Our target is the CRISPR type IE-associated protein CasB/Cse2, from Bacillota, or possibly one domain of it: MTKQKKVSVSEVTRKILIKLSKQKDTSSGKALLARLRQSIGKPISETVVIWSVLFKDLPEEFLGRNGQPSNEEQAILTTLQLYALHQQSQSHSVLINREDKYQNIGYSLKQLRQGEDTTAIDRRFNVMITASSFEELVYHLRHLISLLKTKSPETKVDYAKLSEDLYWFLRDYQERVRLSWAREYYKRNVKGEKDAAK

We start from this nanobody, numbered sequentially along its chain: EVQLVESGGGTVQPGGSLRLSCEVSGTDFDVVSAGWDRQAPGKQRELVATITRGDRTNYADSVKGRFAISRDKDKNTVYLEMNNLKPEDTAVYYCDVDWGDLSTGDEWISWGQGTQVTVSS

A model of the two together, with the target as the first chain:
């Protein structure tokens, strides 16, 4: 019997994000991040330049077959697009890059639950996690990240962890991903509750 | 650890049928997805069929309508029903399984040794 351990999607994404973050203020880095933002929601044929850059950093086992992007490719590209959207016009890095602590997107999005009435933001979060398709999930997630950017600009996201969660969503583990995100989003922040409001 | 046992290969005449089985056994694992690949002599290995945890299936164009992948969750067994077999279907067929190790959290791919399918005329 032959077996092979799969390379972690989060590990690969972290390496790419470190490269992007280091060059984010250079002219070539700004151009690449702009291309990532502009590719959001476009057909794969319009993302060819992005894919050529990604192939340099992707393990061969992540590459798609039959002319279709793999789950790994889709999760990583989507994550880089959301990172590029979030990082735009921010002077500091929006990345959580610590290897010893993975925090899912629910942890970051709970920062939008500021104030007394969270009904509107909770409804938007619930619409996202009950999405029936990957495309619908990403559509709502993109808008929540945009809201995070404007309403809580100091909040960082563990985009490497996000790529892993999106990968498992694509692998038909949607219920596990939804629960894990909801658990963190609705978790009471006991230690930081008073200070986080200010 | 996971073990794969493939069976069901053999020799048939054109138009015949075969059913391949891939029995997955072990402790502390979860099958993420499974599939069948094939390799004919002198040709590249090609994807034949896949099945996801959600029972979504996908097929190579050359086998659509003739082959059906399925699984039995109780037996952890993946099947490939092959109908209306043609000489060009002659190949070694490999079961592949993506699985998660519940004790470590790692994801693995395992392949069987392959089973020969020969369609002779």
């Amino acid at each position: 019997m032959t077996k092979q351990k799969k390379v972690s999607v989060s590990e690969v994404t972290r390496k790419i994000l470190i490269k992007l973050s280091k060059q984010k203020d250079t002219s070539s880095g700004k151009a690449l991040l702009a291309r990532l933002r502009q590719s959001i929601g476009k057909p794969i044929s319009e993302t060819v330049v992005i894919w050529s850059v990604l192939f340099k950093d992707l393990p061969e086992e992540f590459l798609g077959r039959n002319g279709q992007p793999s789950n790994e490719e889709q999760a990583i590209l989507t994550t880089l697009q959301l990172y590029a959207l979030h990082q735009q016009s921010q002077s500091h890095s929006v990345l959580i890059n610590r290897e010893d602590k993975y925090q899912n997107i629910g942890y970051s999005l709970k920062q939008l639950r500021q104030g007394e009435d969270t009904t509107a933001i909770d409804r938007r979060f619930n619409v996202m996690i009950t999405a029936s398709s990957f495309e619908e999930l990403v559509y709502h997630l993109r808008h929540l990240i945009s809201l995070l950017k404007t309403k809580s600009p100091e909040t960082k996201v563990d985009y490497a962890k996000l790529s892993e969660d999106l990968y498992w969503f694509l692998r038909d583990y949607q219920e596990r991903v939804r629960l894990s995100w909801a658990r963190e989003y609705y978790k009471r922040n006991v230690k930081g509750e008073k200070d986080a409001a200010k | 650890e996971v073990q794969l046992v493939e069976s069901g290969g053999g020799t048939v005449q054109p138009g015949g049928s075969l059913r391949l089985s891939c029995e997955v056994s072990g402790t502390d694992f979860d099958v993420v997805s499974a599939g069948w690949d094939r390799q004919a002599p002198g040709k590249q290995r090609e994807l034949v069929a896949t099945i996801t945890r959600g029972d979504r299936t996908n097929y190579a164009d050359s086998v659509k309508g003739r082959f059906a992948i399925s699984r039995d969750k109780d037996k952890n067994t993946v099947y490939l029903e092959m109908n209306n077999l043609k000489p060009e279907d002659t190949a070694v067929y490999y079961c592949d399984v993506d699985w998660g190790d519940l004790s470590t959290g790692d994801e693995w791919i395992s392949w069987g040794q392959g089973t020969q399918v020969t369609v002779s005329s």

The site has two main parts. Near the target's N-terminus, a strand from Thr2 to Lys5, followed by Lys6, pairs with the nanobody's CDR3 and adjoining framework. A second patch, with helical Tyr167, Trp168, Arg171 and Arg176 and loop residues Asp172 and Tyr173, meets the CDR loops. Every structure and binding effect here is computed rather than measured.

We begin with E107I in CDR3, which is predicted to impair binding severely. The original Glu107 forms salt bridges with the target's Lys6 and Arg171, hydrogen-bonds to Tyr167 and packs against Trp168. Isoleucine offers neither charge nor a polar tip, which probably explains why this mutant has no reliable bound structure.

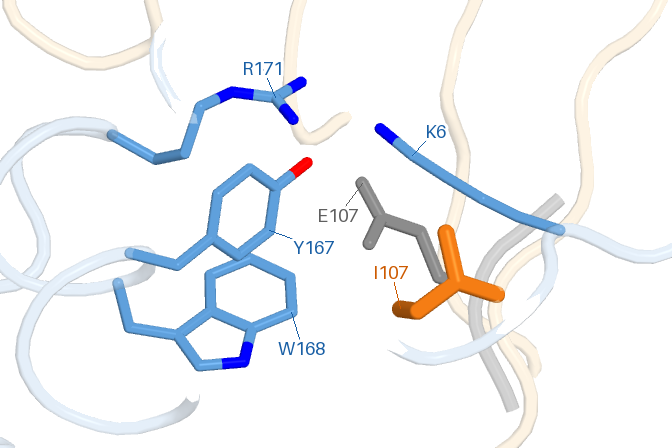
E107I near the target's Lys6, Tyr167, Trp168 and Arg171, with the old side chain gray, the new one orange and target residues blue. The close-ups each come from a single predicted structure, whose polar contacts are dashed; the text counts only contacts that most of the models share.

Next we combine S33G in CDR1 with E107N, and binding is again predicted to be greatly impaired. Glycine lacks the hydroxyl with which Ser33 hydrogen-bonds to the target's Arg171, and asparagine, though polar, cannot make salt bridges. No trustworthy complex emerges, and either swap could be responsible.

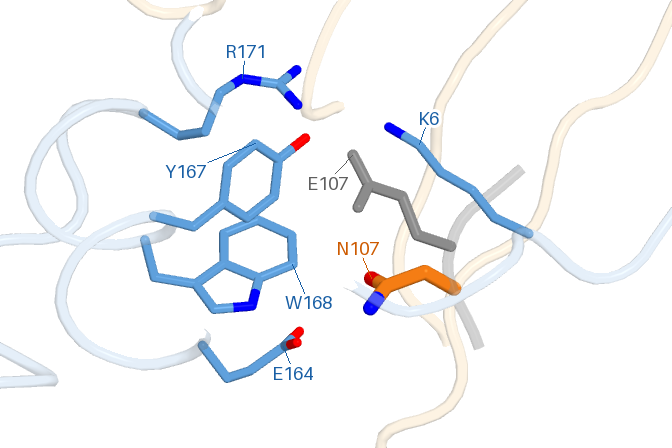
E107N with the target's Lys6, Glu164, Tyr167, Trp168 and Arg171.

V32Q in CDR1, together with E107D, is also predicted to impair binding sharply. Val32 normally rests against the target's Trp168, Arg171 and Tyr173, where glutamine is larger and more polar. Aspartate keeps the charge at 107 but is one carbon shorter. Reach may therefore matter too, although the paired swaps and an uncertain docking leave that open.

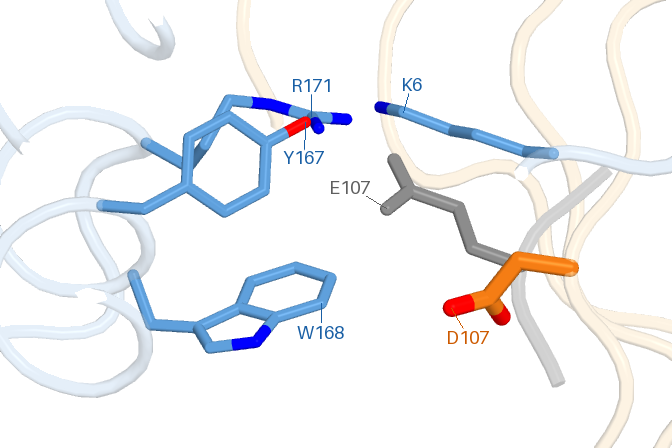
E107D beside the target's Lys6, Tyr167, Trp168 and Arg171.

T52S, in CDR2, is predicted to improve binding. Serine keeps threonine's hydrogen bond to the target's Asp172. Meanwhile the binder's Arg53 gains packing against Asp172 and no longer sits close to the target's like-charged Arg176. Removing a methyl group may let the loop settle more comfortably. This mutant becomes the working design.

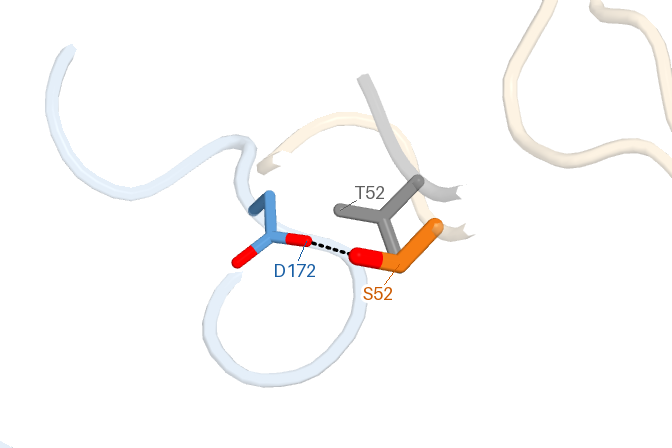
T52S next to the target's Asp172.

On that background, the CDR3 pair G100M and L102R brings a further predicted improvement. Gly100 has no lasting contact, whereas methionine lays its flexible, nonpolar chain against the target's Trp168 and Tyr173. Position 102 stays clear of the target either way, and the binder's Asp98 and Ile109 lose contacts with Lys6. The new aromatic packing is a plausible cause, but neither swap is tested alone. We carry both forward.

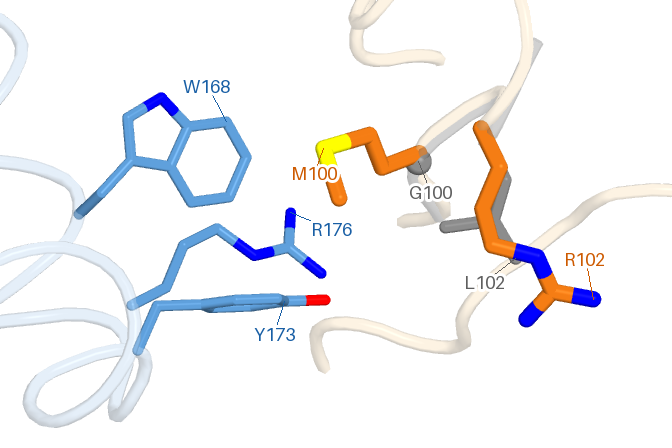
G100M and L102R with the target's Trp168, Tyr173 and Arg176.

Back in CDR2, R53W with G54F is predicted to impair binding badly. Arg53 hydrogen-bonds to the backbone of the target's Asp172 and packs against Asp172 and Tyr173, while tryptophan holds no contact. Phe54 leans on Asp172 but loses glycine's backbone hydrogen bond to it. Aromatic bulk seems a poor substitute for these polar links.

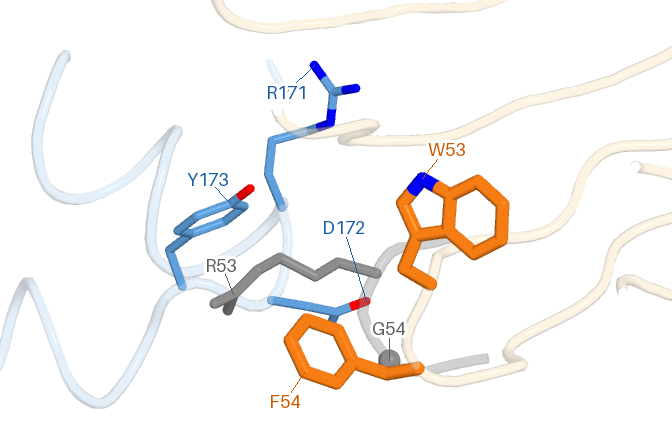
R53W and G54F near the target's Arg171, Asp172 and Tyr173.

For S33G with R53P, the prediction is another large impairment. Gly33 only grazes the target's Arg171, and Pro53 scarcely reaches Arg171 or Asp172. The binder's Val32 gains a backbone hydrogen bond to Arg171, apparently too little to replace the two lost side chains.

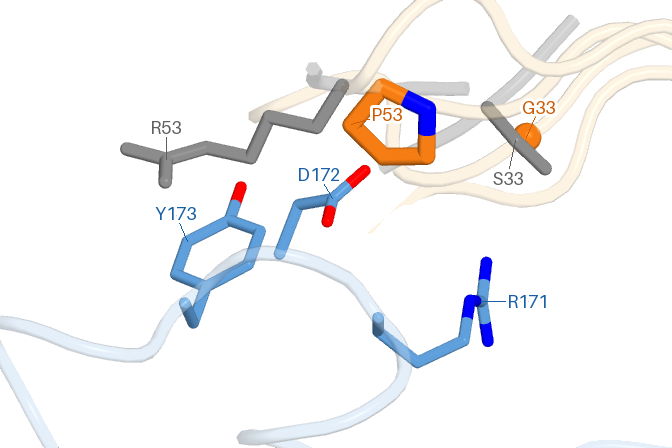
R53P and S33G by the target's Arg171, Asp172 and Tyr173.

Combining D30Y in CDR1 with R53E is predicted to impair binding drastically, leaving no dependable model of the complex. In the working design, Asp30 only brushes the target's Tyr173. Glu53 would put a negative charge near the target's Asp172, so repulsion is a reasonable guess, though the bulky tyrosine could contribute.

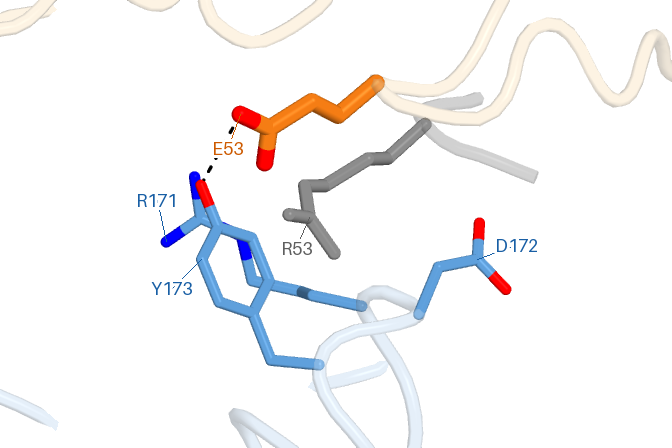
R53E with the target's Arg171, Asp172 and Tyr173.

S33N with R56Y, spanning CDR1 and CDR2, is predicted to impair binding, though less dramatically. Asparagine fails to keep serine's hydrogen bond to the target's Arg171, and tyrosine gives up Arg56's salt bridge with Asp172. Two polar links vanish together, so we cannot apportion the cost.

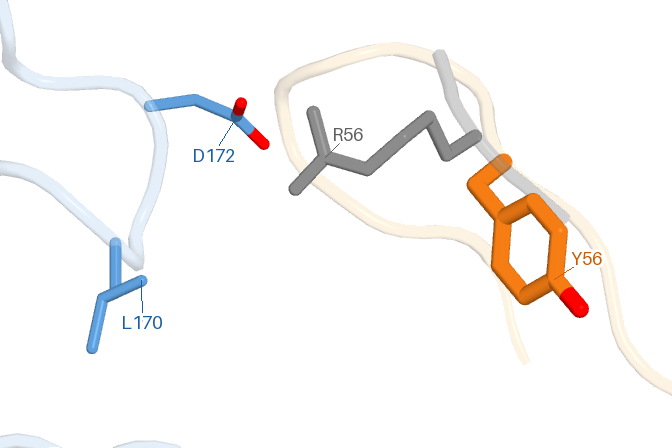
R56Y near the target's Leu170 and Asp172.

A34L, in CDR1, is predicted to leave binding about the same. Neither alanine nor leucine makes steady contact with the target, and the swap is set aside.

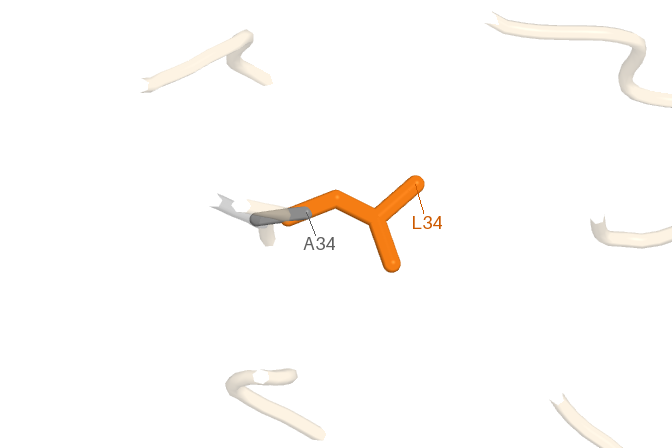
A34L, with no target residue close enough to be drawn.

With W108T and S110D in CDR3, predicted binding hardly moves. Threonine loses most of tryptophan's packing along the target's Lys3, Gln4 and Lys5. Aspartate, however, turns Ser110's glancing contact into a salt bridge with Lys3, and the binder's Asp98 regains its bridge to Lys6. Losses and gains may cancel, and we keep neither swap.

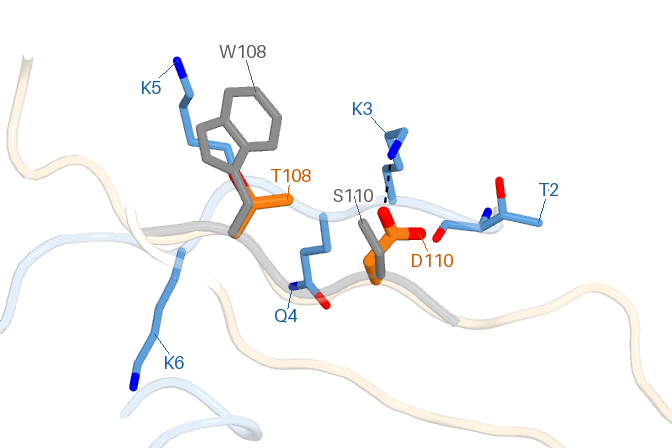
W108T and S110D along the target's Thr2 through Lys6.

D30E in CDR1 and I109L in CDR3 together make little predicted difference. The longer Glu30 hydrogen-bonds to the target's Tyr173 and forms a salt bridge with Arg176. Leu109 preserves the backbone bond to Gln4 and adds packing on Lys6 and Glu61. But the binder's Arg53 is near Arg176 again, perhaps offsetting these gains. The working design stands.

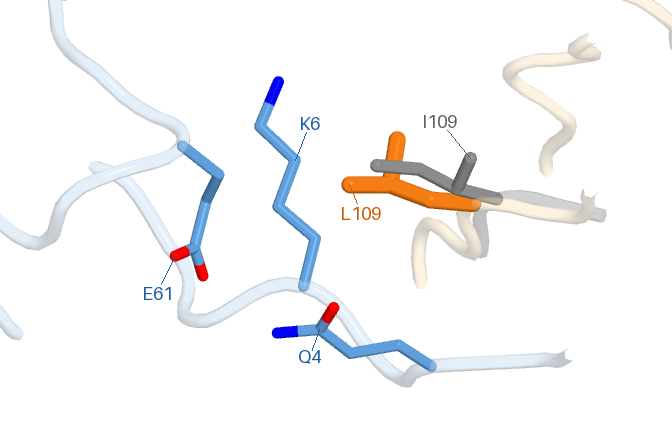
I109L among the target's Gln4, Lys6 and Glu61.

M100Q, in CDR3, is likewise predicted to be neutral. Glutamine still packs against the target's Trp168 and trades the Tyr173 contact for a hydrogen bond to Arg176. A long, uncharged side chain of either polarity seems to serve, and methionine stays.

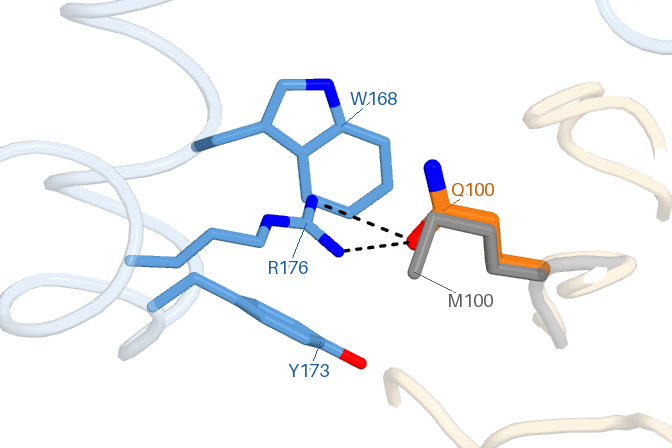
M100Q beside the target's Trp168, Tyr173 and Arg176.

R56K in CDR2 with I109A in CDR3 leaves predicted binding essentially unchanged, and is not adopted. Lysine does not sustain the salt bridge to the target's Asp172, suggesting that this bridge is dispensable here. Alanine retains the backbone bond to Gln4, as expected for strand pairing, and packs on Lys6.

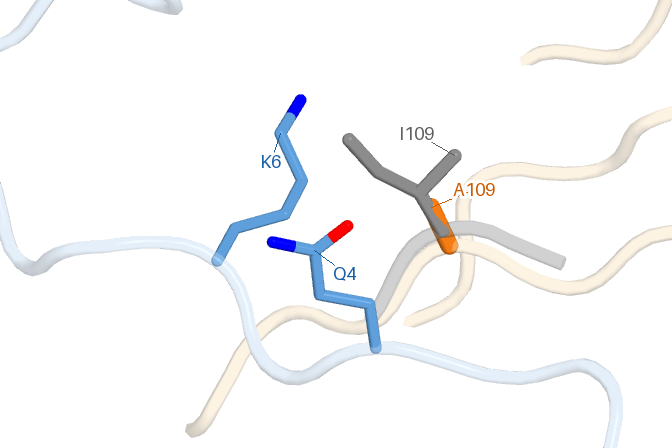
I109A next to the target's Gln4 and Lys6.

Now A34L returns alongside S110G in CDR3, and the pair is predicted to improve binding. Leu34 still makes no steady contact, and Gly110 only skims the target's first three residues. The binder's Trp99 gains packing on the target's Met1, while Trp111 loses it on Gln4. Since A34L alone is neutral, S110G probably contributes, by itself or with the leucine, but the contacts give no clear reason. Both swaps enter the working design.

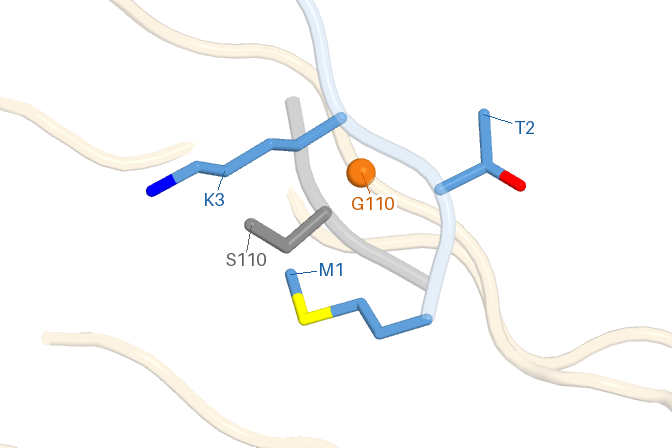
S110G by the target's Met1, Thr2 and Lys3.

That mutant is the best overall. It carries A34L, T52S, G100M, L102R and S110G, has a confidently modelled interface, and is predicted to bind far better than the starting nanobody.

Here is its sequence: EVQLVESGGGTVQPGGSLRLSCEVSGTDFDVVSLGWDRQAPGKQRELVATISRGDRTNYADSVKGRFAISRDKDKNTVYLEMNNLKPEDTAVYYCDVDWMDRSTGDEWIGWGQGTQVTVSS

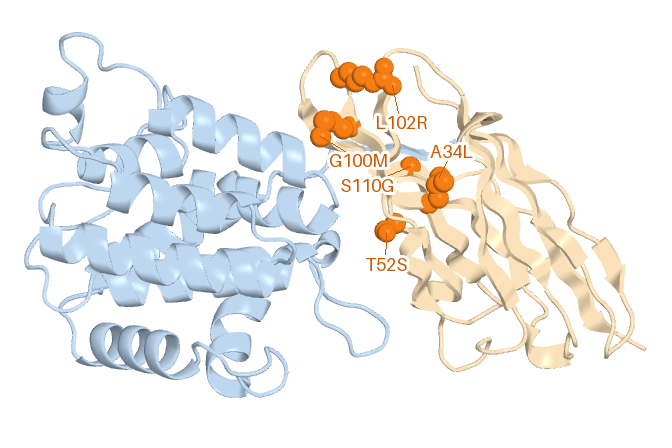
The final complex, with the target pale blue, the binder pale orange and side chains that differ from the start as orange spheres.

So what does this target want? The predictions favor glutamate at binder position 107, bridging the target's Lys6 and Arg171. They favor keeping Val32 against the aromatic patch, Ser33's hydroxyl on Arg171, and Arg53 and Gly54 at Asp172, although those four positions are tested only in paired swaps. Serine is preferred to threonine at 52, and methionine or glutamine suits 100, against the target's Trp168.

Along the target's N-terminal strand, the predictions favor preserving the backbone pairing of binder residues 109 and 111, with latitude in the side chain at 109 and glycine at 110 alongside Leu34. They argue against removing the charge or shortening the reach at 107, and against putting aromatic bulk, proline or a negative charge in the CDR2 tip that faces the target's Asp172.